Biochemist: The target is a bacterial cupin type-2 domain-containing protein, with this sequence: MIINPEEVPIQNSTNYPDEFKSIVAGRFRQRLGNFAGLTNFGVNLVKLTPGSASALRHWHSSQDEFIYIVEGELTLITDAGEEILTPGMAAGFPKNEANGHHLVNRSTQDAVYLEVGDRSNNDTAYYPDEDLIAKPSDDGKSTIFTRKDGTSYD

The starting nanobody, numbered sequentially along its chain, is: QVQLQESGGGLVQAGGSLRLSCTTSGLTSELLNVSWFRQAPGEEREFVGAIIWVTGNTDYADSVKGRFTISRDNAKNTFYLQMNSLKTEDTAVYYCAAVVLSRGPPFRVSAYWGQGTQVTVSS

In silico complex, binder last:
């Protein structure tokens, strides 16, 4: 199926607990993979406005992640520090590698990247900088956020 | 050390205007943006608008575009939300938030929130 991005809905929402929502407020996501009916992995085209982050810094127990920079400049922050990524550069984050990562737009222009992540029923997302863990719901159809001691944010 | 305090909430009739203030202190890290969110009873907190620090550019949720305006006064360390043509649907607790990047290493993105101010729009 050919995808025309102009036909794909833009989402600015997040399922993060309220106290973390502002970090991703300038993230605009088009779920290209879902639009095409792909189920084994997500493929999203993401715009980050200046001052915005792609996510809370995180890593996954069971999901591989991949990003490719399409337009603008983004700062990749990992446990090793920061790197500026420009169009044509890419990064991959293997599952079960405890290296928290995310992208931050520190420039003055919008940036665009492609993100690909696999979908696993048993994935846990870990957040090195926050009292937060994300696990799948019992039916695997949603994400449940808790504190690291297991208490709910709700 | 970073603290945000909202003020200016209250009761206003539909069609009216209100200006909220967000006074900041302790901003010693790189400020990325200041944003406004709102939360109606029983609902999730939703984005209203943001001002990007480095450019001064603003962005708004579709539900408030053309009615709400964000501005800043650097001399007073204060950010404003001017709300015009208010509707009963705008009734909520309004929060300001600051997203900052600490100069590294380690580099860390953090969010700080005010406690909120109530806005009630009556018909």
């Amino acid at each position: 199926m050919i995808i025309n991005p102009e036909e794909v809905p833009i989402q600015n929402s997040t399922n993060y607990p309220d106290e973390f929502k502002s970090i991703v407020a300038g993230r605009f996501r088009q779920r290209l993979g879902n639009f095409a009916g792909l189920t084994n992995f997500g493929v999203n085209l993401v715009k980050l406005t200046p001052g915005s982050a792609s996510a809370l810094r995180h890593w996954h127990s069971s999901q591989d992640e991949f990003i490719y920079i399409v337009e603008g400049e983004l700062t990749l922050i990992t446990d090793a520090g920061e790197e500026i990524l420009t169009p044509g550069m890419a990064a991959g984050f293997p599952k079960n590698e405890a290296n928290g990562h995310h992208l931050v737009n520190r420039s003055t222009q919008d940036a665009v990247y492609l993100e690909v992540g696999d979908r696993s029923n048993n994935d846990t997302a870990y957040y090195p900088d926050e009292d937060l863990i994300a696990k799948p719901s019992d039916d695997g159809k949603s994400t449940i956020f808790t504190r690291k001691d297991g208490t709910s944010y709700d | 050390q970073v603290q945000l305090q909202e003020s200016g909430g209250g009761l206003v009739q539909a069609g009216g205007s209100l200006r909220l203030s967000c006074t900041t202190s302790g901003l010693t890290s790189e400020l990325l943006n200041v944003s406004w969110f709102r939360q109606a009873p029983g609902e999730e907190r939703e984005f209203v608008g943001a001002i990007i620090w480095v450019t001064g550019n603003t962005d708004y949720a579709d539900s408030v575009k053309g009615r709400f305006t964000i501005s800043r006064d650097n001399a007073k360390n204060t950010f404003y939300l001017q709300m015009n043509s208010l509707k009963t649907e705008d009734t909520a607790v309004y929060y300001c938030a600051a997203v900052v990047l600490s100069r590294g290493p380690p580099f860390r993105v953090s969010a700080y929130w005010g406690q909120g101010t109530q806005v009630t729009v009556s018909s």

Structural biologist: All structures and outcomes here are computed by a model, and none has been tested experimentally.

Biochemist: The first mutant is L101→K in CDR3, where leucine packs against the target's R106. What happens?

Structural biologist: Predicted binding is greatly reduced, and the model finds no reliable pose. Lysine probably brings a repelling positive charge beside that arginine.

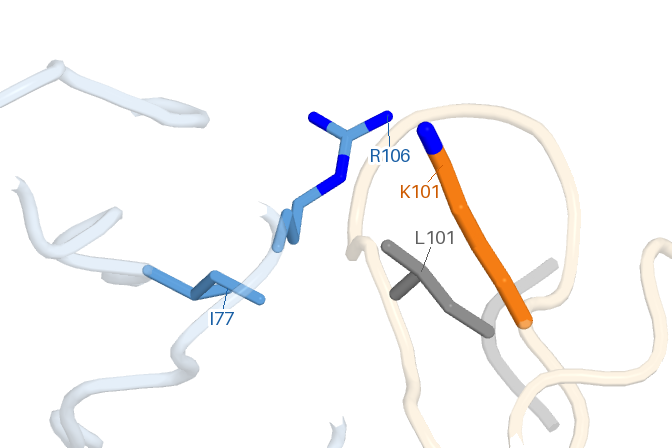
L101→K is overlaid on the earlier pose near I77 and R106, with the old side chain gray, the new one orange and target residues blue. Each close-up shows one of several predicted models, with close polar atoms joined by dashes; the description keeps to bonds found in a majority of the models.

Biochemist: And A97→L, at a CDR3 alanine that just grazes the target's S22?

Structural biologist: It is predicted to be severely damaging, leaving the complex uncertain. Leucine may be too bulky to fit against the target helix carrying S22.

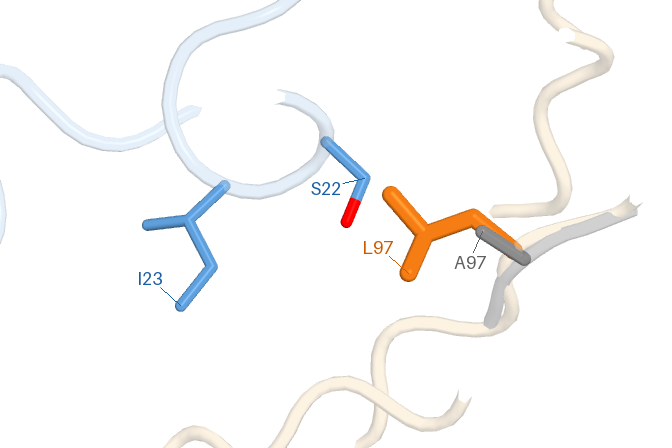
A97→L is overlaid on the earlier pose near target S22 and I23.

Biochemist: R108 in CDR3 rests on the target's D129 and hydrogen-bonds to its backbone. What about R108→K?

Structural biologist: Predicted binding is improved, making this the current lead. Lysine keeps the positive charge and both interactions, so the contacts don't explain the gain.

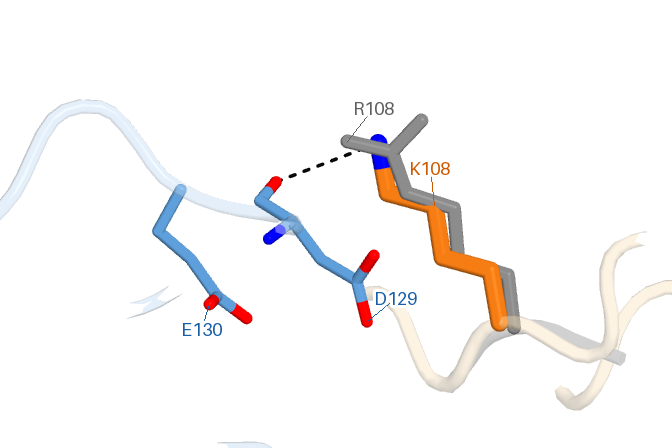
R108→K is shown with target D129 and E130.

Biochemist: Next door, F107 lies against the target's I77, G81 and E82. How does F107→D fare?

Structural biologist: It is predicted to be advantageous and joins K108 in the current lead. The aspartate sits near the like-charged E82, while binder R103 gains a salt bridge to E82 and approaches the target's R106. That new bridge may outweigh both repulsions.

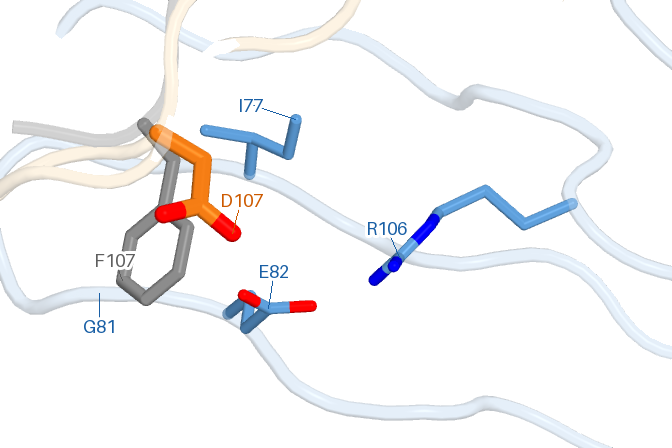
F107→D is shown with target I77, G81, E82 and R106.

Biochemist: What does A97→G do to the alanine that brushes the target's S22?

Structural biologist: Predicted binding is sharply reduced, with no dependable pose. Since leucine also does poorly, alanine may be just the size to fill this space while steadying the base of CDR3.

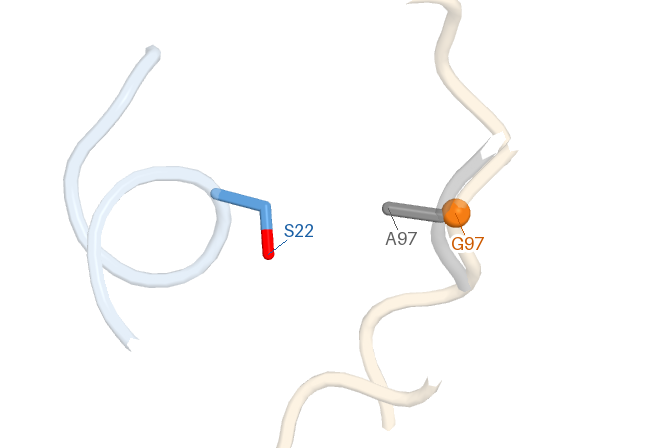
A97→G is overlaid on the earlier pose near target S22.

Biochemist: S35 in CDR1 also makes only slight contact with the target's S22. What about S35→N?

Structural biologist: That is predicted to be highly damaging, and the model cannot place the nanobody with confidence. Even a modestly larger side chain may crowd the helix.

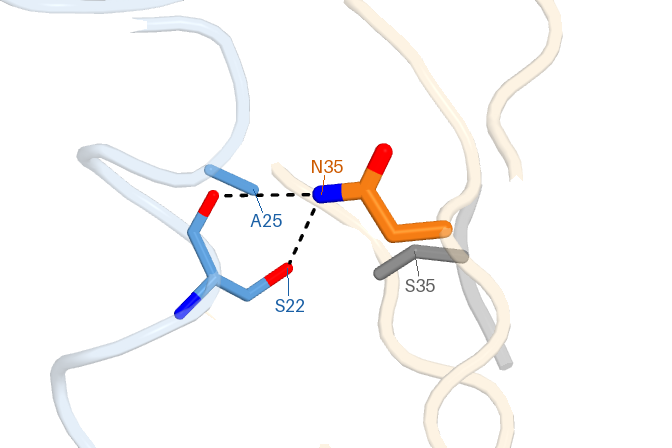
S35→N is shown with target S22 and A25.

Biochemist: V99→P alters a CDR3 valine nestled against the target's S22 and I23. What follows?

Structural biologist: Predicted binding is much reduced, and no convincing complex emerges. Proline removes a backbone NH and restricts the chain, probably distorting this packing.

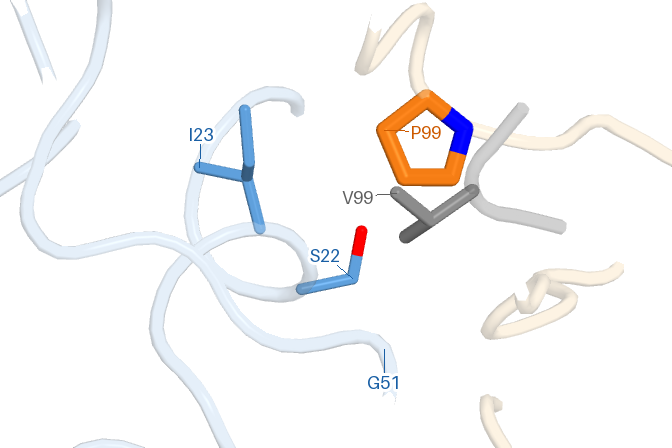
V99→P is shown with target S22, I23 and G51.

Biochemist: A111, also in CDR3, sits against the target's I23. How about A111→R?

Structural biologist: The substitution is predicted to be very damaging, with the pose unresolved. A long, charged side chain likely suits this close, nonpolar contact poorly.

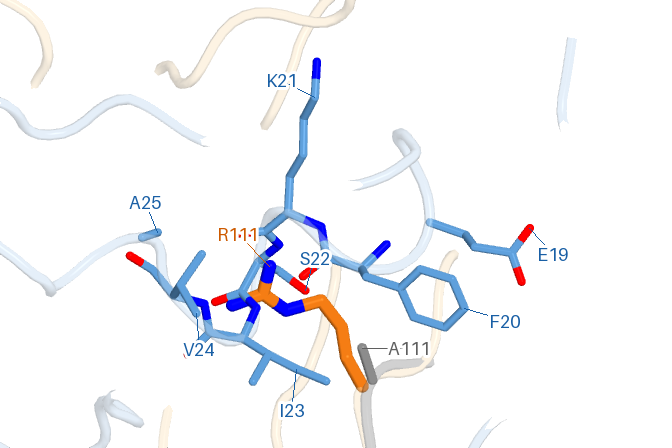
A111→R is overlaid on the earlier pose beside target residues E19 through A25.

Biochemist: And A97→P, at the alanine skimming the target's S22?

Structural biologist: Predicted binding is greatly reduced, although proline packs against S22 and binder F37 gains contact with the target's A25. Those contacts don't account for the loss. Like leucine and glycine, proline may disturb the fit at the base of CDR3.

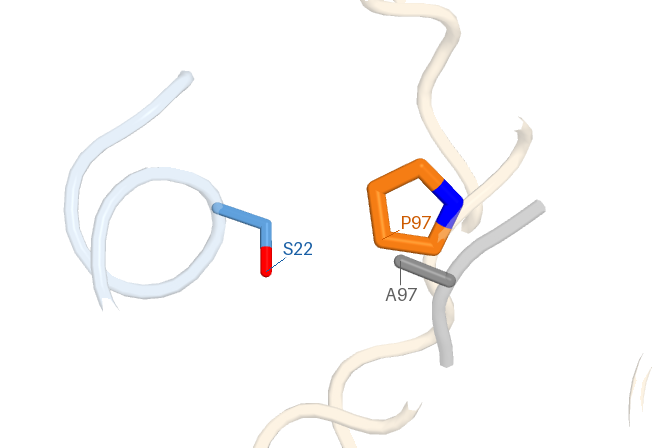
A97→P is shown with target S22.

Biochemist: V109 in CDR3 meets the target's I23, H102 and V104. What comes of V109→E?

Structural biologist: It is predicted to be severely damaging, and the binding mode becomes uncertain. Burying a carboxylate in this largely hydrophobic patch is probably costly.

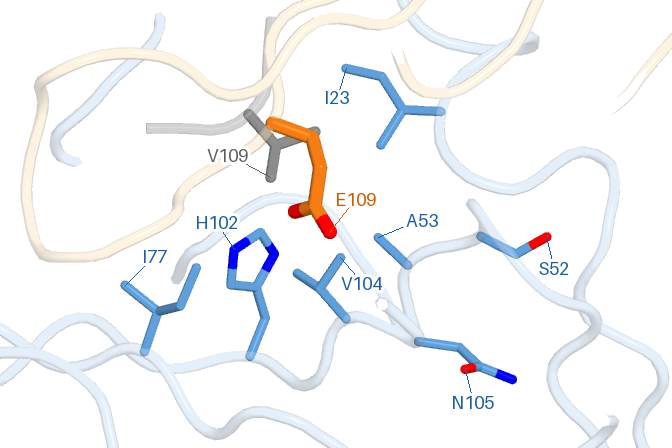
V109→E is overlaid on the earlier pose among target residues including I23, H102 and V104.

Biochemist: What about S35→R, at the serine lightly touching the target's S22?

Structural biologist: Predicted binding is heavily reduced, without a trustworthy pose. As with asparagine, lack of room is a plausible cause.

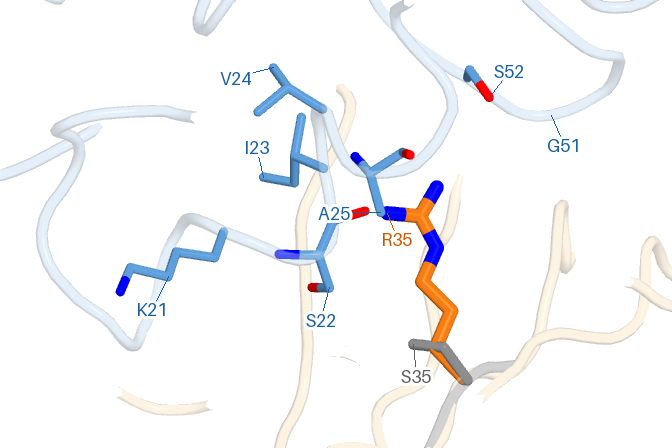
S35→R is overlaid on the earlier pose near target K21 through A25, G51 and S52.

Biochemist: And the opposite charge, S35→E, facing that same S22?

Structural biologist: This too is predicted to be very damaging, with no settled pose. Neutral, positive and negative replacements all fare badly and all are larger than serine, which suggests that size matters here.

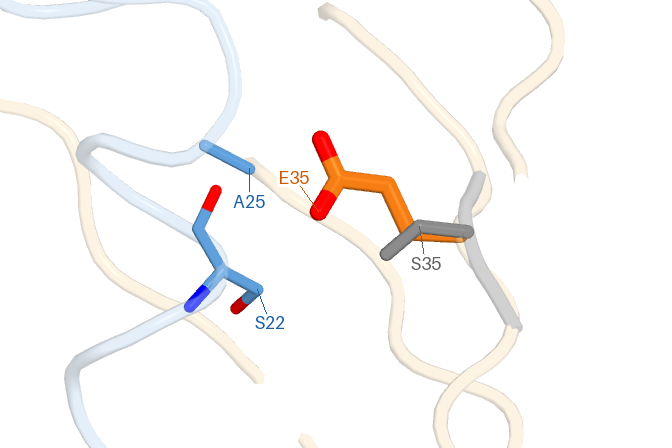
S35→E is overlaid on the earlier pose near target S22 and A25.

Biochemist: L32 in CDR1 lies against the target's G51. What does L32→I do?

Structural biologist: Predicted binding is drastically reduced, and the nanobody has no reliable placement. Isoleucine is similarly hydrophobic but branches nearer the backbone, so shape may matter against the exposed main chain of a glycine.

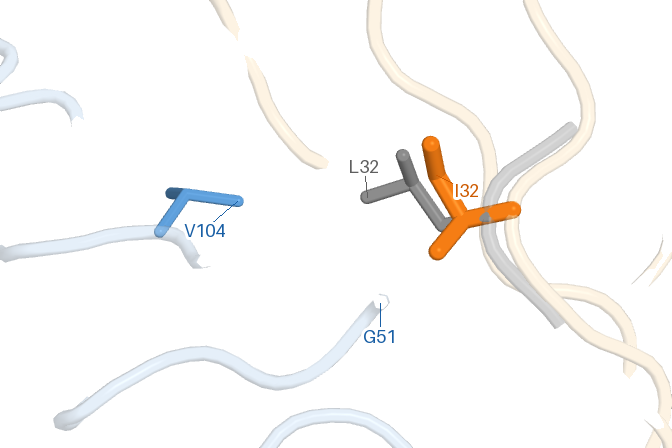
L32→I is overlaid on the earlier pose near target G51 and V104.

Biochemist: In CDR2, I52 contacts the target's P50. How does I52→P turn out?

Structural biologist: Predicted binding is improved, and the current lead now carries P52, D107 and K108. Proline keeps the P50 contact. Binder F37, F47 and T55 gain contacts with the target's A25, N12 and P50, respectively, while binder V109 loses I23 and V104. The compact, rigid ring may let the nanobody settle slightly differently.

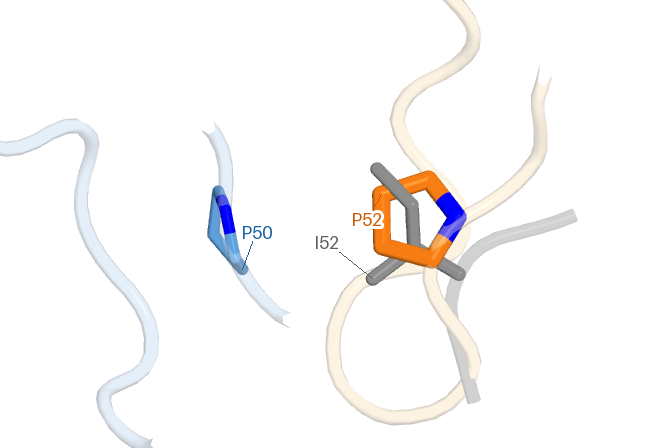
I52→P is shown with target P50.

Biochemist: What if that proline, resting on the target's P50, changes again through P52→M?

Structural biologist: This is predicted to be strongly damaging. Methionine still touches P50, and binder K108 recovers a hydrogen bond to the target's D129 backbone that the current lead lacks, so the contacts offer little explanation. The long, flexible side chain may shape CDR2 less well than proline or isoleucine.

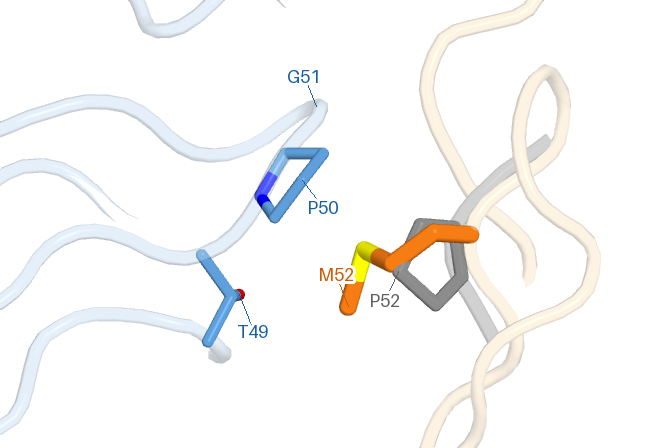
P52→M is shown with target T49, P50 and G51.

Biochemist: N33 in CDR1 hydrogen-bonds to the backbone of the target's G51. What about N33→L?

Structural biologist: Predicted binding is reduced. Leucine only brushes the target's S22, A25, P50 and G51. Binder V109 regains I23 and V104, but binder F47 loses N12, and binder D107 loses the salt bridge it makes to the target's R106 in the current lead. Leucine's inability to replace the hydrogen bond probably contributes.

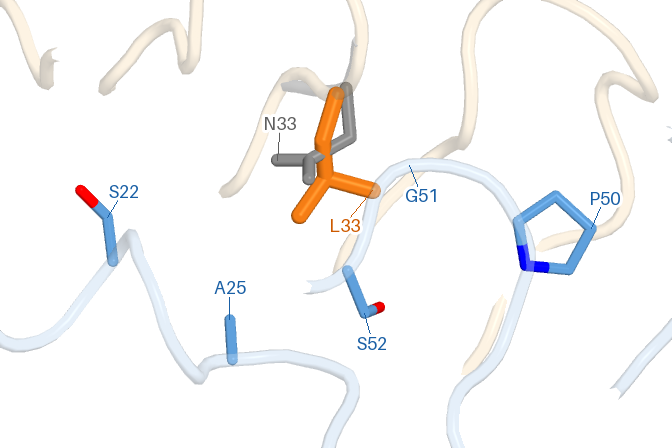
N33→L is shown with target S22, A25, P50, G51 and S52.

Biochemist: S110 in CDR3 has only a glancing contact with the target's I23. And S110→K?

Structural biologist: It is predicted to be tolerated, with binding essentially unchanged, so the current lead stays. Lysine hydrogen-bonds to the target's D129 backbone and forms a salt bridge with E130, and binder P106 meets the target's T78. Losing the bridge from binder D107 to target R106 may offset these gains.

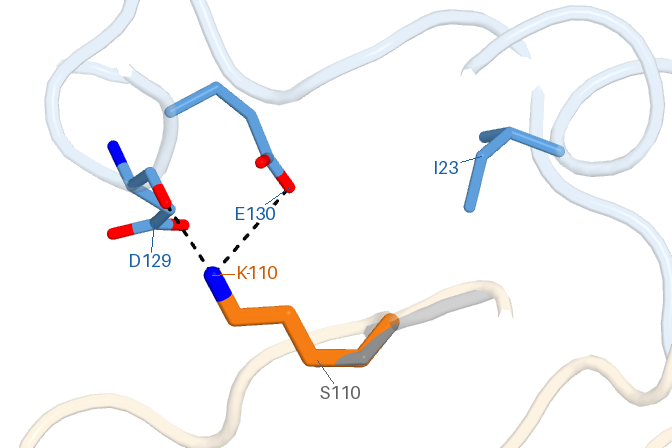
S110→K is shown with target I23, D129 and E130.

Biochemist: What does L32→E do to the leucine lying on the target's G51?

Structural biologist: Predicted binding is greatly reduced, even though glutamate still contacts G51 and binder F47 picks up the target's F28. Together with the isoleucine mutant, this suggests that the site needs both leucine's shape and its nonpolar character.

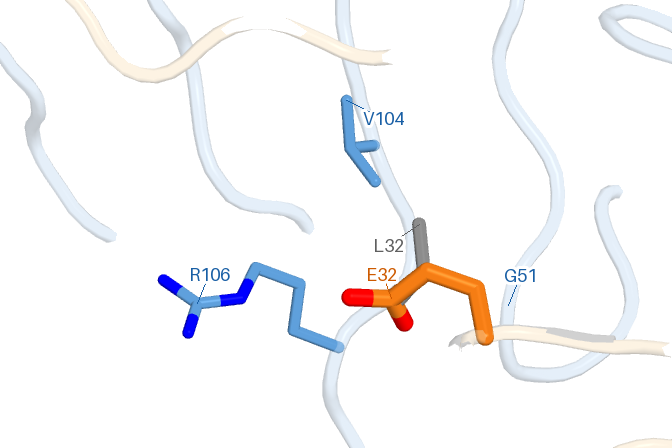
L32→E is shown with target G51, V104 and R106.

Biochemist: Which design is best overall?

Structural biologist: The one combining I52→P, F107→D and R108→K. Its predicted binding is greatly improved over the start, and its interface is modelled with confidence. Its sequence is: QVQLQESGGGLVQAGGSLRLSCTTSGLTSELLNVSWFRQAPGEEREFVGAIPWVTGNTDYADSVKGRFTISRDNAKNTFYLQMNSLKTEDTAVYYCAAVVLSRGPPDKVSAYWGQGTQVTVSS

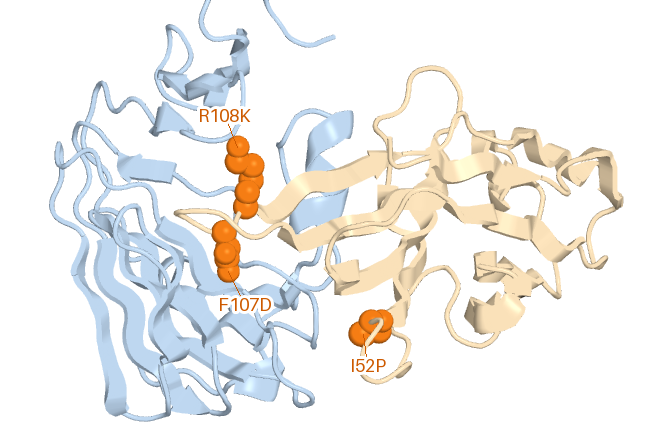
The final complex is shown with the target pale blue, the binder pale orange and the substituted side chains as orange spheres.

Biochemist: So what does this target want from a binder?

Structural biologist: The predictions favor a close fit around the target's S22 and I23, with small residues at binder positions 35, 97 and 111 and valine at 99. They also favor hydrophobic V109 against the target's H102, and L101 against its R106. Along the target's P50–G51 loop, they favor leucine at binder position 32, a hydrogen-bonding asparagine at 33 and proline at 52.

Charge is favored where the target is itself charged, with binder K108 beside D129 and binder D107 pairing with R106, though D107's benefit may come partly through neighboring residues. In the model, binder E30 also pairs with R106, and framework residues F37, Q39, E44, R45, F47 and W113 hold the target's D18–A25 stretch, but no mutant tests them.

The predictions argue against added bulk facing S22 and I23, charges replacing the hydrophobic binder residues 32, 101 and 109, glycine at 97, proline at 97 or 99, and methionine at 52. They also warn against assuming that a light contact leaves room to spare, or that extra contacts alone mean a better design.